The target is a nuclear transport factor 2 family protein.

Target sequence: MTIETDLLALEDQFWTGGPEAYIAHADASCLVVFAGMAAVMDRDAIAKTAEKGRWKDVRLTPTGFLQLAPSVAVVAYDAEATRKDGAAHKARVSSTYVKRDDGWKLAAHQQTEIAAEET

Starting binder sequence: DLIEVAAMLYGSGYSPEEAVELARYAKRKGELTPEIKEAIVRYVRRYAPNADELVRRIEEIARQ

All structures and binding effects here are computed predictions, not experimental findings.

## Candidate 1

Q: What follows from changing the binder's serine 12 to glutamine, in helix 1?

A: Predicted affinity falls, so the starting binder remains the template, the best design so far. Ser12 hydrogen-bonds to the target's Arg54 and Thr49 backbone. Gln12 also bonds to both residues and reaches target Phe34 and Trp55, but binder Glu18 loses its salt bridge to target Lys84, which may outweigh the gains.

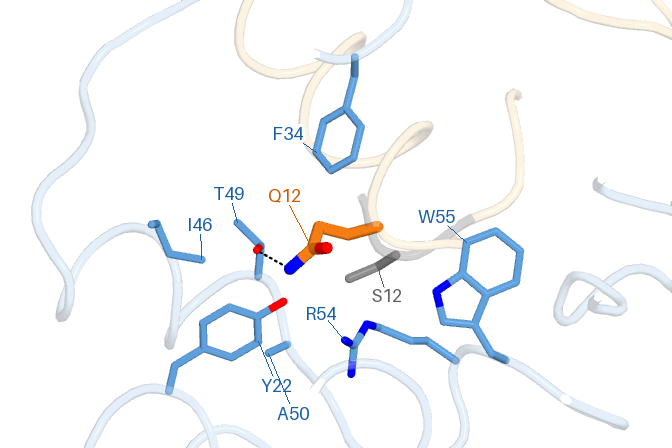
Serine 12 to glutamine, with the old side chain gray, the new one orange and target residues, including Phe34, Thr49 and Arg54, blue. In every panel, a dashed line is a polar contact in that particular model; the text goes by what most predictions agree on, which may be fewer bonds.

## Candidate 2

Q: How does serine 12 to asparagine fare?

A: Computed binding goes up, and this becomes the template. Asn12 hydrogen-bonds to the target backbone at both Thr49 and Glu51, suggesting that its short amide suits this stretch. Binder Tyr43 also gains a hydrogen bond to target Arg83.

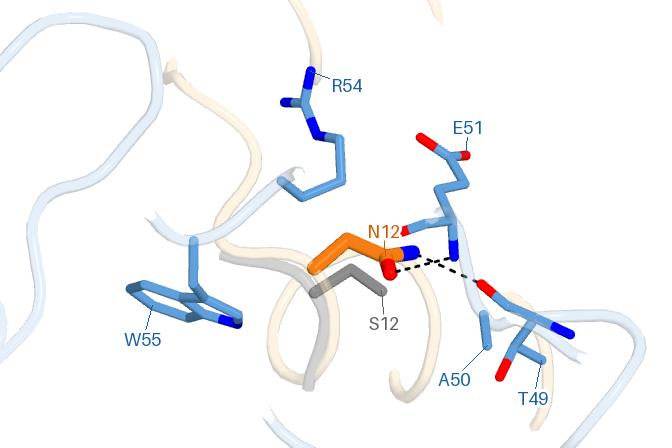
Serine 12 to asparagine, beside target Thr49, Glu51 and Arg54.

## Candidate 3

Q: What does alanine 6 to leucine do in helix 1?

A: The replacement is predicted to be helpful and is kept. Both side chains rest against target Met37, but leucine probably buries more of that nonpolar surface.

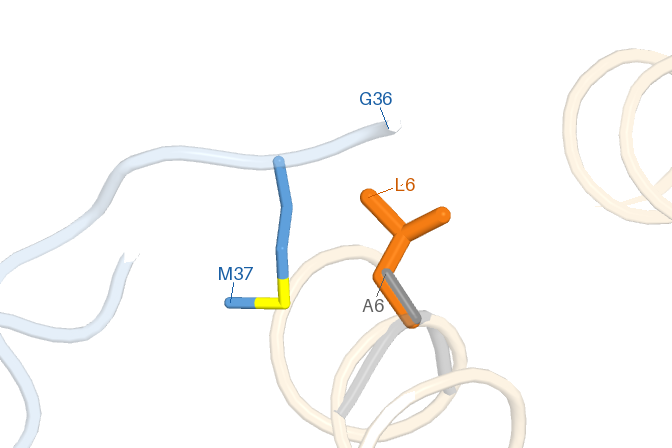
Alanine 6 to leucine, beside target Gly36 and Met37.

## Candidate 4

Q: What happens with glutamate 4 to lysine in helix 1, plus glutamate 18 to methionine in helix 2?

A: The pair is inferior by the score. In the template, Glu4 forms a salt bridge with target Lys48, and Glu18 now forms one with target Arg54. Both bridges disappear, with Lys4 only grazing target Thr49 and Met18 brushing target Lys84. Either lost charge pair could be responsible.

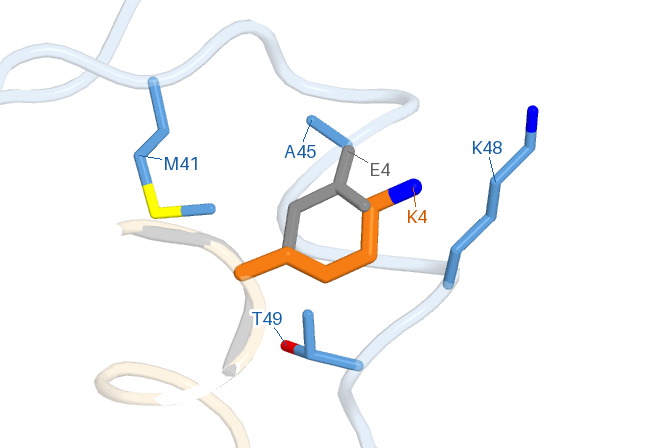
Glutamate 4 to lysine, beside target Lys48 and Thr49.

## Candidate 5

Q: What about serine 15 to threonine, in the loop after helix 1, with tyrosine 25 to glutamate in helix 2?

A: Predicted affinity rises, and both replacements enter the template. Ser15 lies against target Asp85, while Thr15, a methyl group larger, also meets target Lys84. Neither residue at binder position 25 keeps lasting contact with the target. The added packing is a plausible cause, but neither replacement is tested alone.

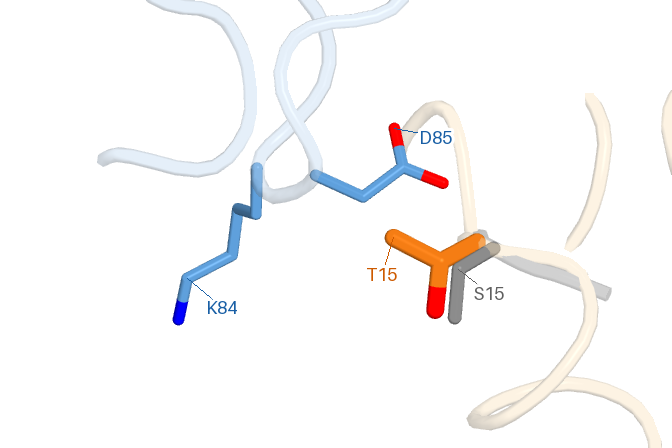
Serine 15 to threonine, beside target Lys84 and Asp85.

## Candidate 6

Q: How does methionine 8 to glutamate, in helix 1, compare?

A: It is predicted to be harmless but no real gain, so the template keeps Met8. Packing against target Thr49 gives way to a negative charge near target Glu51. That looks unfavorable, and the contacts do not explain the tolerance.

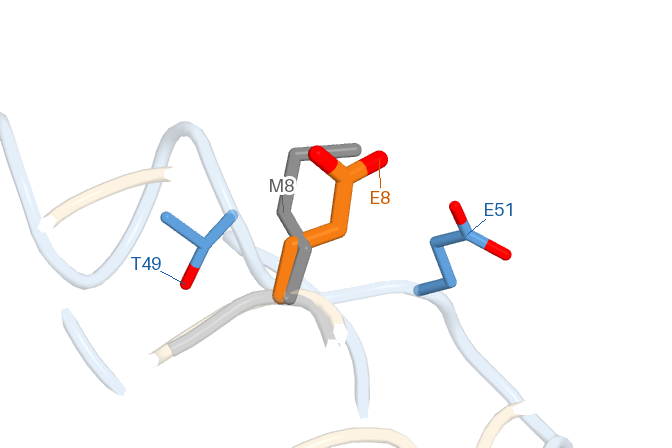
Methionine 8 to glutamate, beside target Thr49 and Glu51.

## Candidate 7

Q: What is the effect of leucine 6 to phenylalanine?

A: Computed binding goes down sharply. Phe6 touches target Gly36 as well as Met37, but binder Ala7 loses contact with Met37, and binder Tyr43 loses its bond to target Arg83. The rigid ring may displace its neighbors where leucine fits among them.

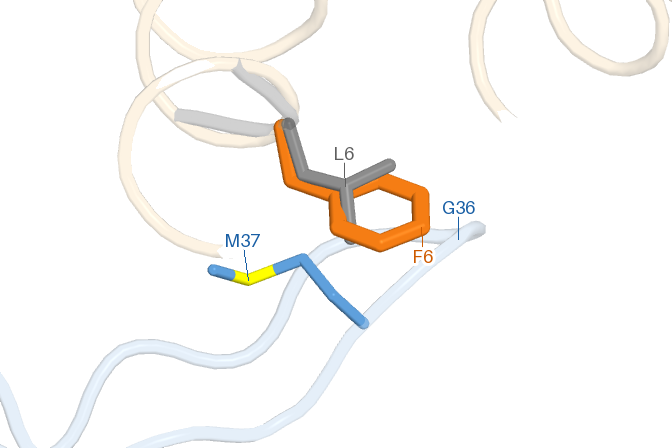
Leucine 6 to phenylalanine, beside target Gly36 and Met37.

## Candidate 8

Q: What comes of isoleucine 3 to threonine with tyrosine 10 to methionine, both in helix 1?

A: This candidate is far inferior by the score. Ile3 covers target Ala39 and Met41, whereas Thr3 reaches only Met41. Tyr10 spans target Phe34, Ala35 and Gly36, whereas Met10 misses Gly36. Binder Tyr43's hydrogen bond also goes. Reduced packing probably matters, though the cost cannot be divided between the replacements.

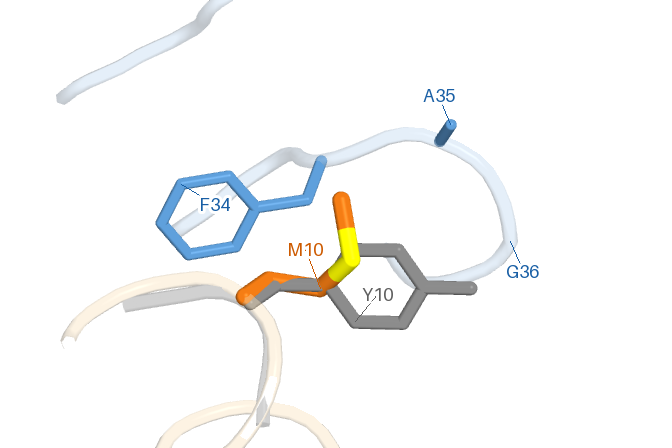
Tyrosine 10 to methionine, beside target Phe34, Ala35 and Gly36.

## Candidate 9

Q: What does tyrosine 10 to serine do?

A: Predicted affinity falls. Ser10 retains target Phe34 but loses Ala35 and Gly36, suggesting that a hydroxyl is no substitute for the broad aromatic ring.

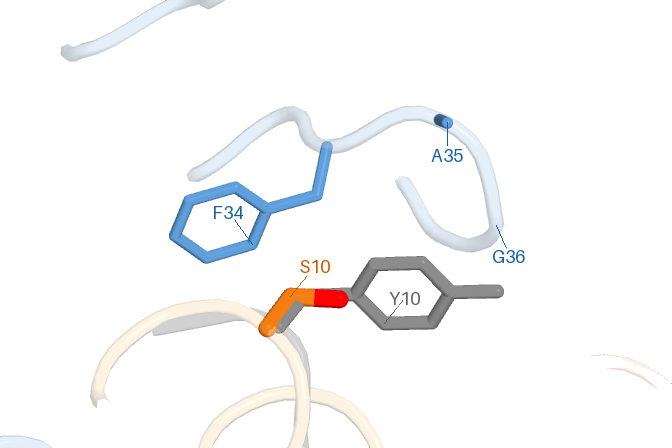
Tyrosine 10 to serine, beside target Phe34, Ala35 and Gly36.

## Candidate 10

Q: How does the binder's loop respond to threonine 15 to tryptophan?

A: The replacement is predicted to be very harmful. Trp15 meets the same target residues as Thr15, Lys84 and Asp85, so the contacts alone give no explanation. A bulky ring may be poorly suited to this charged target loop.

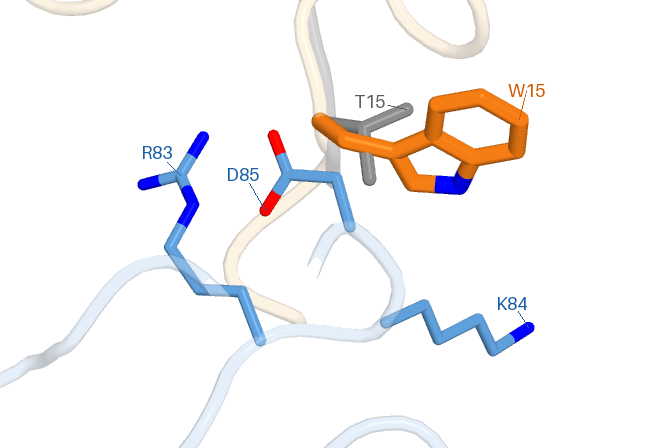
Threonine 15 to tryptophan, beside target Arg83, Lys84 and Asp85.

## Candidate 11

Q: What follows from alanine 7 to valine, in helix 1?

A: Computed binding goes down. Like Ala7, Val7 sits against target Met37, Met41 and Thr49, but binder Tyr43 no longer bonds to target Arg83. A branched side chain in this space may nudge the binder out of position.

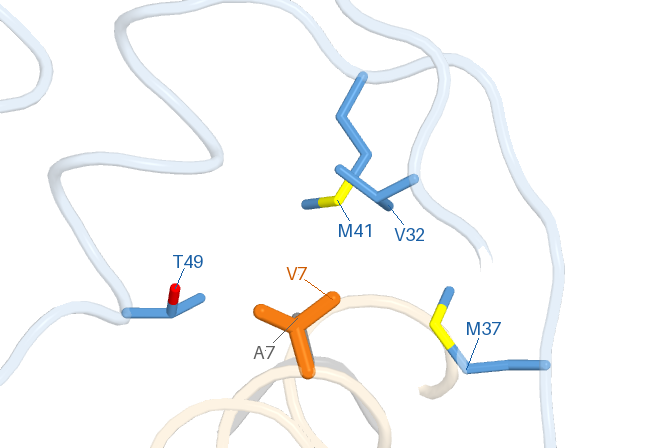
Alanine 7 to valine, beside target Met37, Met41 and Thr49.

## Candidate 12

Q: How does tyrosine 10 to threonine fare?

A: Predicted affinity falls steeply. Of tyrosine's target partners, Thr10 keeps only Phe34. Binder Asn12 gains contact with target Ala50 but loses its backbone hydrogen bond to target Arg54, and binder Tyr43's bond goes too. These shifts, or threonine's poor fit to helices, may explain why it costs more than serine.

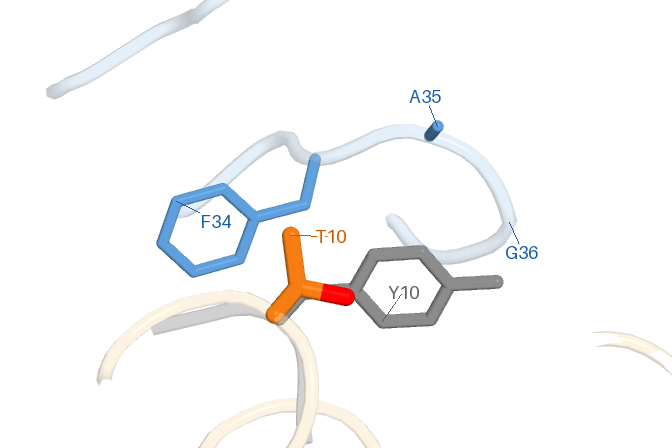
Tyrosine 10 to threonine, beside target Phe34, Ala35 and Gly36.

## Candidate 13

Q: What happens when tyrosine 10 to isoleucine accompanies glutamate 18 to tryptophan?

A: By the score, the result is far inferior. The complex cannot be modelled reliably, so the new contacts are unknown. Removing both Tyr10's ring and Glu18's salt bridge to target Arg54 is a plausible cause.

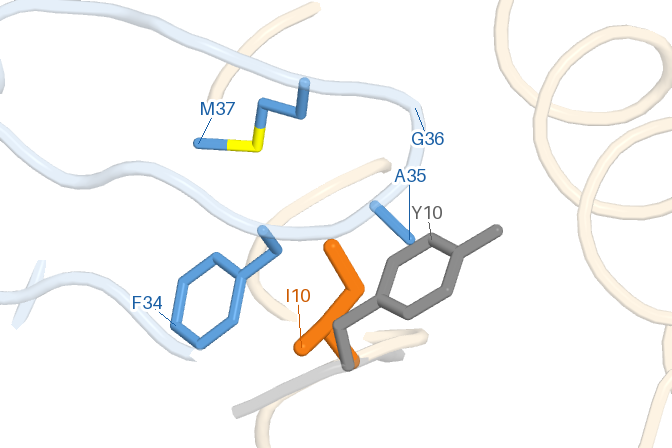
Tyrosine 10 to isoleucine, drawn with target Phe34, Ala35, Gly36 and Met37.

## Candidate 14

Q: What about alanine 7 to threonine, together with tyrosine 47 to lysine in helix 3?

A: The combination is predicted to be harmful. Thr7 loses target Met37. Tyr47 lies against target Arg83 and Glu113 and hydrogen-bonds to the latter, while Lys47 offers only a salt bridge to Glu113. Binder Tyr43's bond is lost as well. The new charge pair apparently cannot repay these losses, though neither replacement is isolated.

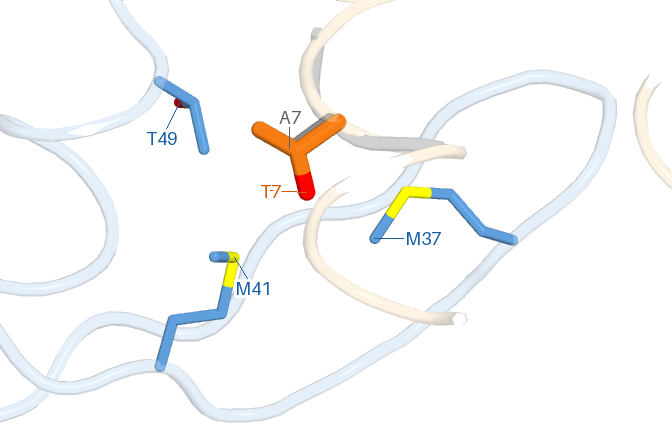
Alanine 7 to threonine, beside target Met37, Met41 and Thr49.

## Candidate 15

Q: How does asparagine 12 to glutamine compare?

A: Computed binding is about level, and Asn12 stays. Gln12 preserves hydrogen bonds to the target's Glu51 backbone and Arg54, but drops the one to Thr49, while binder Tyr14 loses hold of target Glu51. New packing against target Thr49 and Ala50 may compensate. Glutamine is inferior to serine in candidate 1, so its effect seems to depend on the surrounding design.

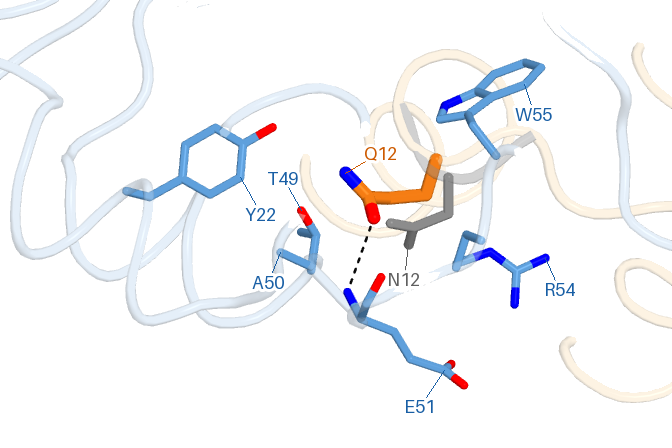
Asparagine 12 to glutamine, beside target Thr49, Ala50, Glu51 and Arg54.

## Candidate 16

Q: What is the effect of glutamate 18 to leucine?

A: Predicted affinity falls a long way. The salt bridge to target Arg54 vanishes, and Leu18 finds no stable partner. Binder Tyr43 and Tyr47 both lose target Arg83. This single replacement suggests that the negative charge helps seat the binder.

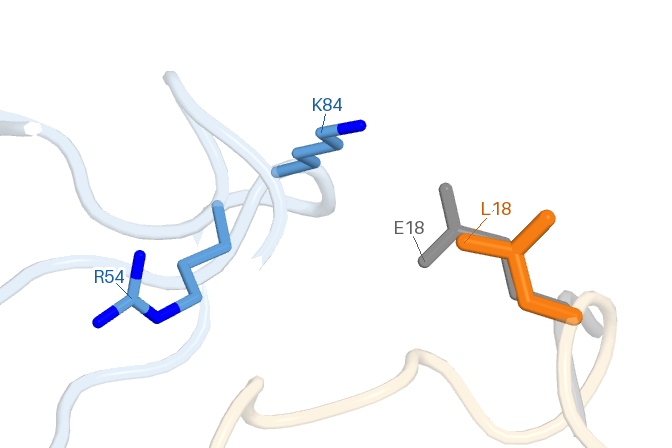
Glutamate 18 to leucine, beside target Arg54 and Lys84.

## What the target wants

The best design is candidate 5, far superior to the start by the score and with a confidently predicted interface. It carries Leu6, Asn12, Thr15 and Glu25.

Final sequence: DLIEVLAMLYGNGYTPEEAVELAREAKRKGELTPEIKEAIVRYVRRYAPNADELVRRIEEIARQ

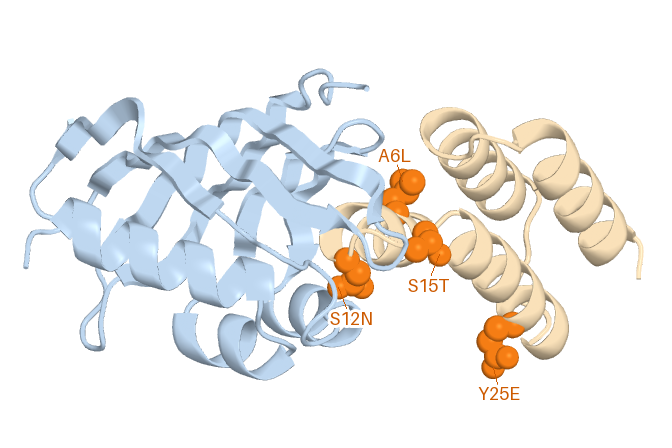
The final complex, with the target pale blue, the binder pale orange and side chains that differ from the start as orange spheres.

In binder helix 1, the predictions favor fitted nonpolar side chains against the target's Met37 and Met41: Ile3, leucine rather than alanine or phenylalanine at position 6, and a small Ala7. They also favor Tyr10's ring across target Phe34 to Gly36, and an amide at position 12 that bonds to the target backbone.

Around this core, they favor a compact Thr15 and an acidic Glu18 facing target Arg54. Binder Glu4 near target Lys48 and binder Tyr47 near target Glu113 look worth keeping, although, like Ile3, they are changed only in pairs. The predictions disfavor branching at position 7, removing the ring at 10, tryptophan at 15 and losing the charge at 18. Many inferior candidates also lose the bond from binder Tyr43 to target Arg83, so a replacement should be judged across the whole interface.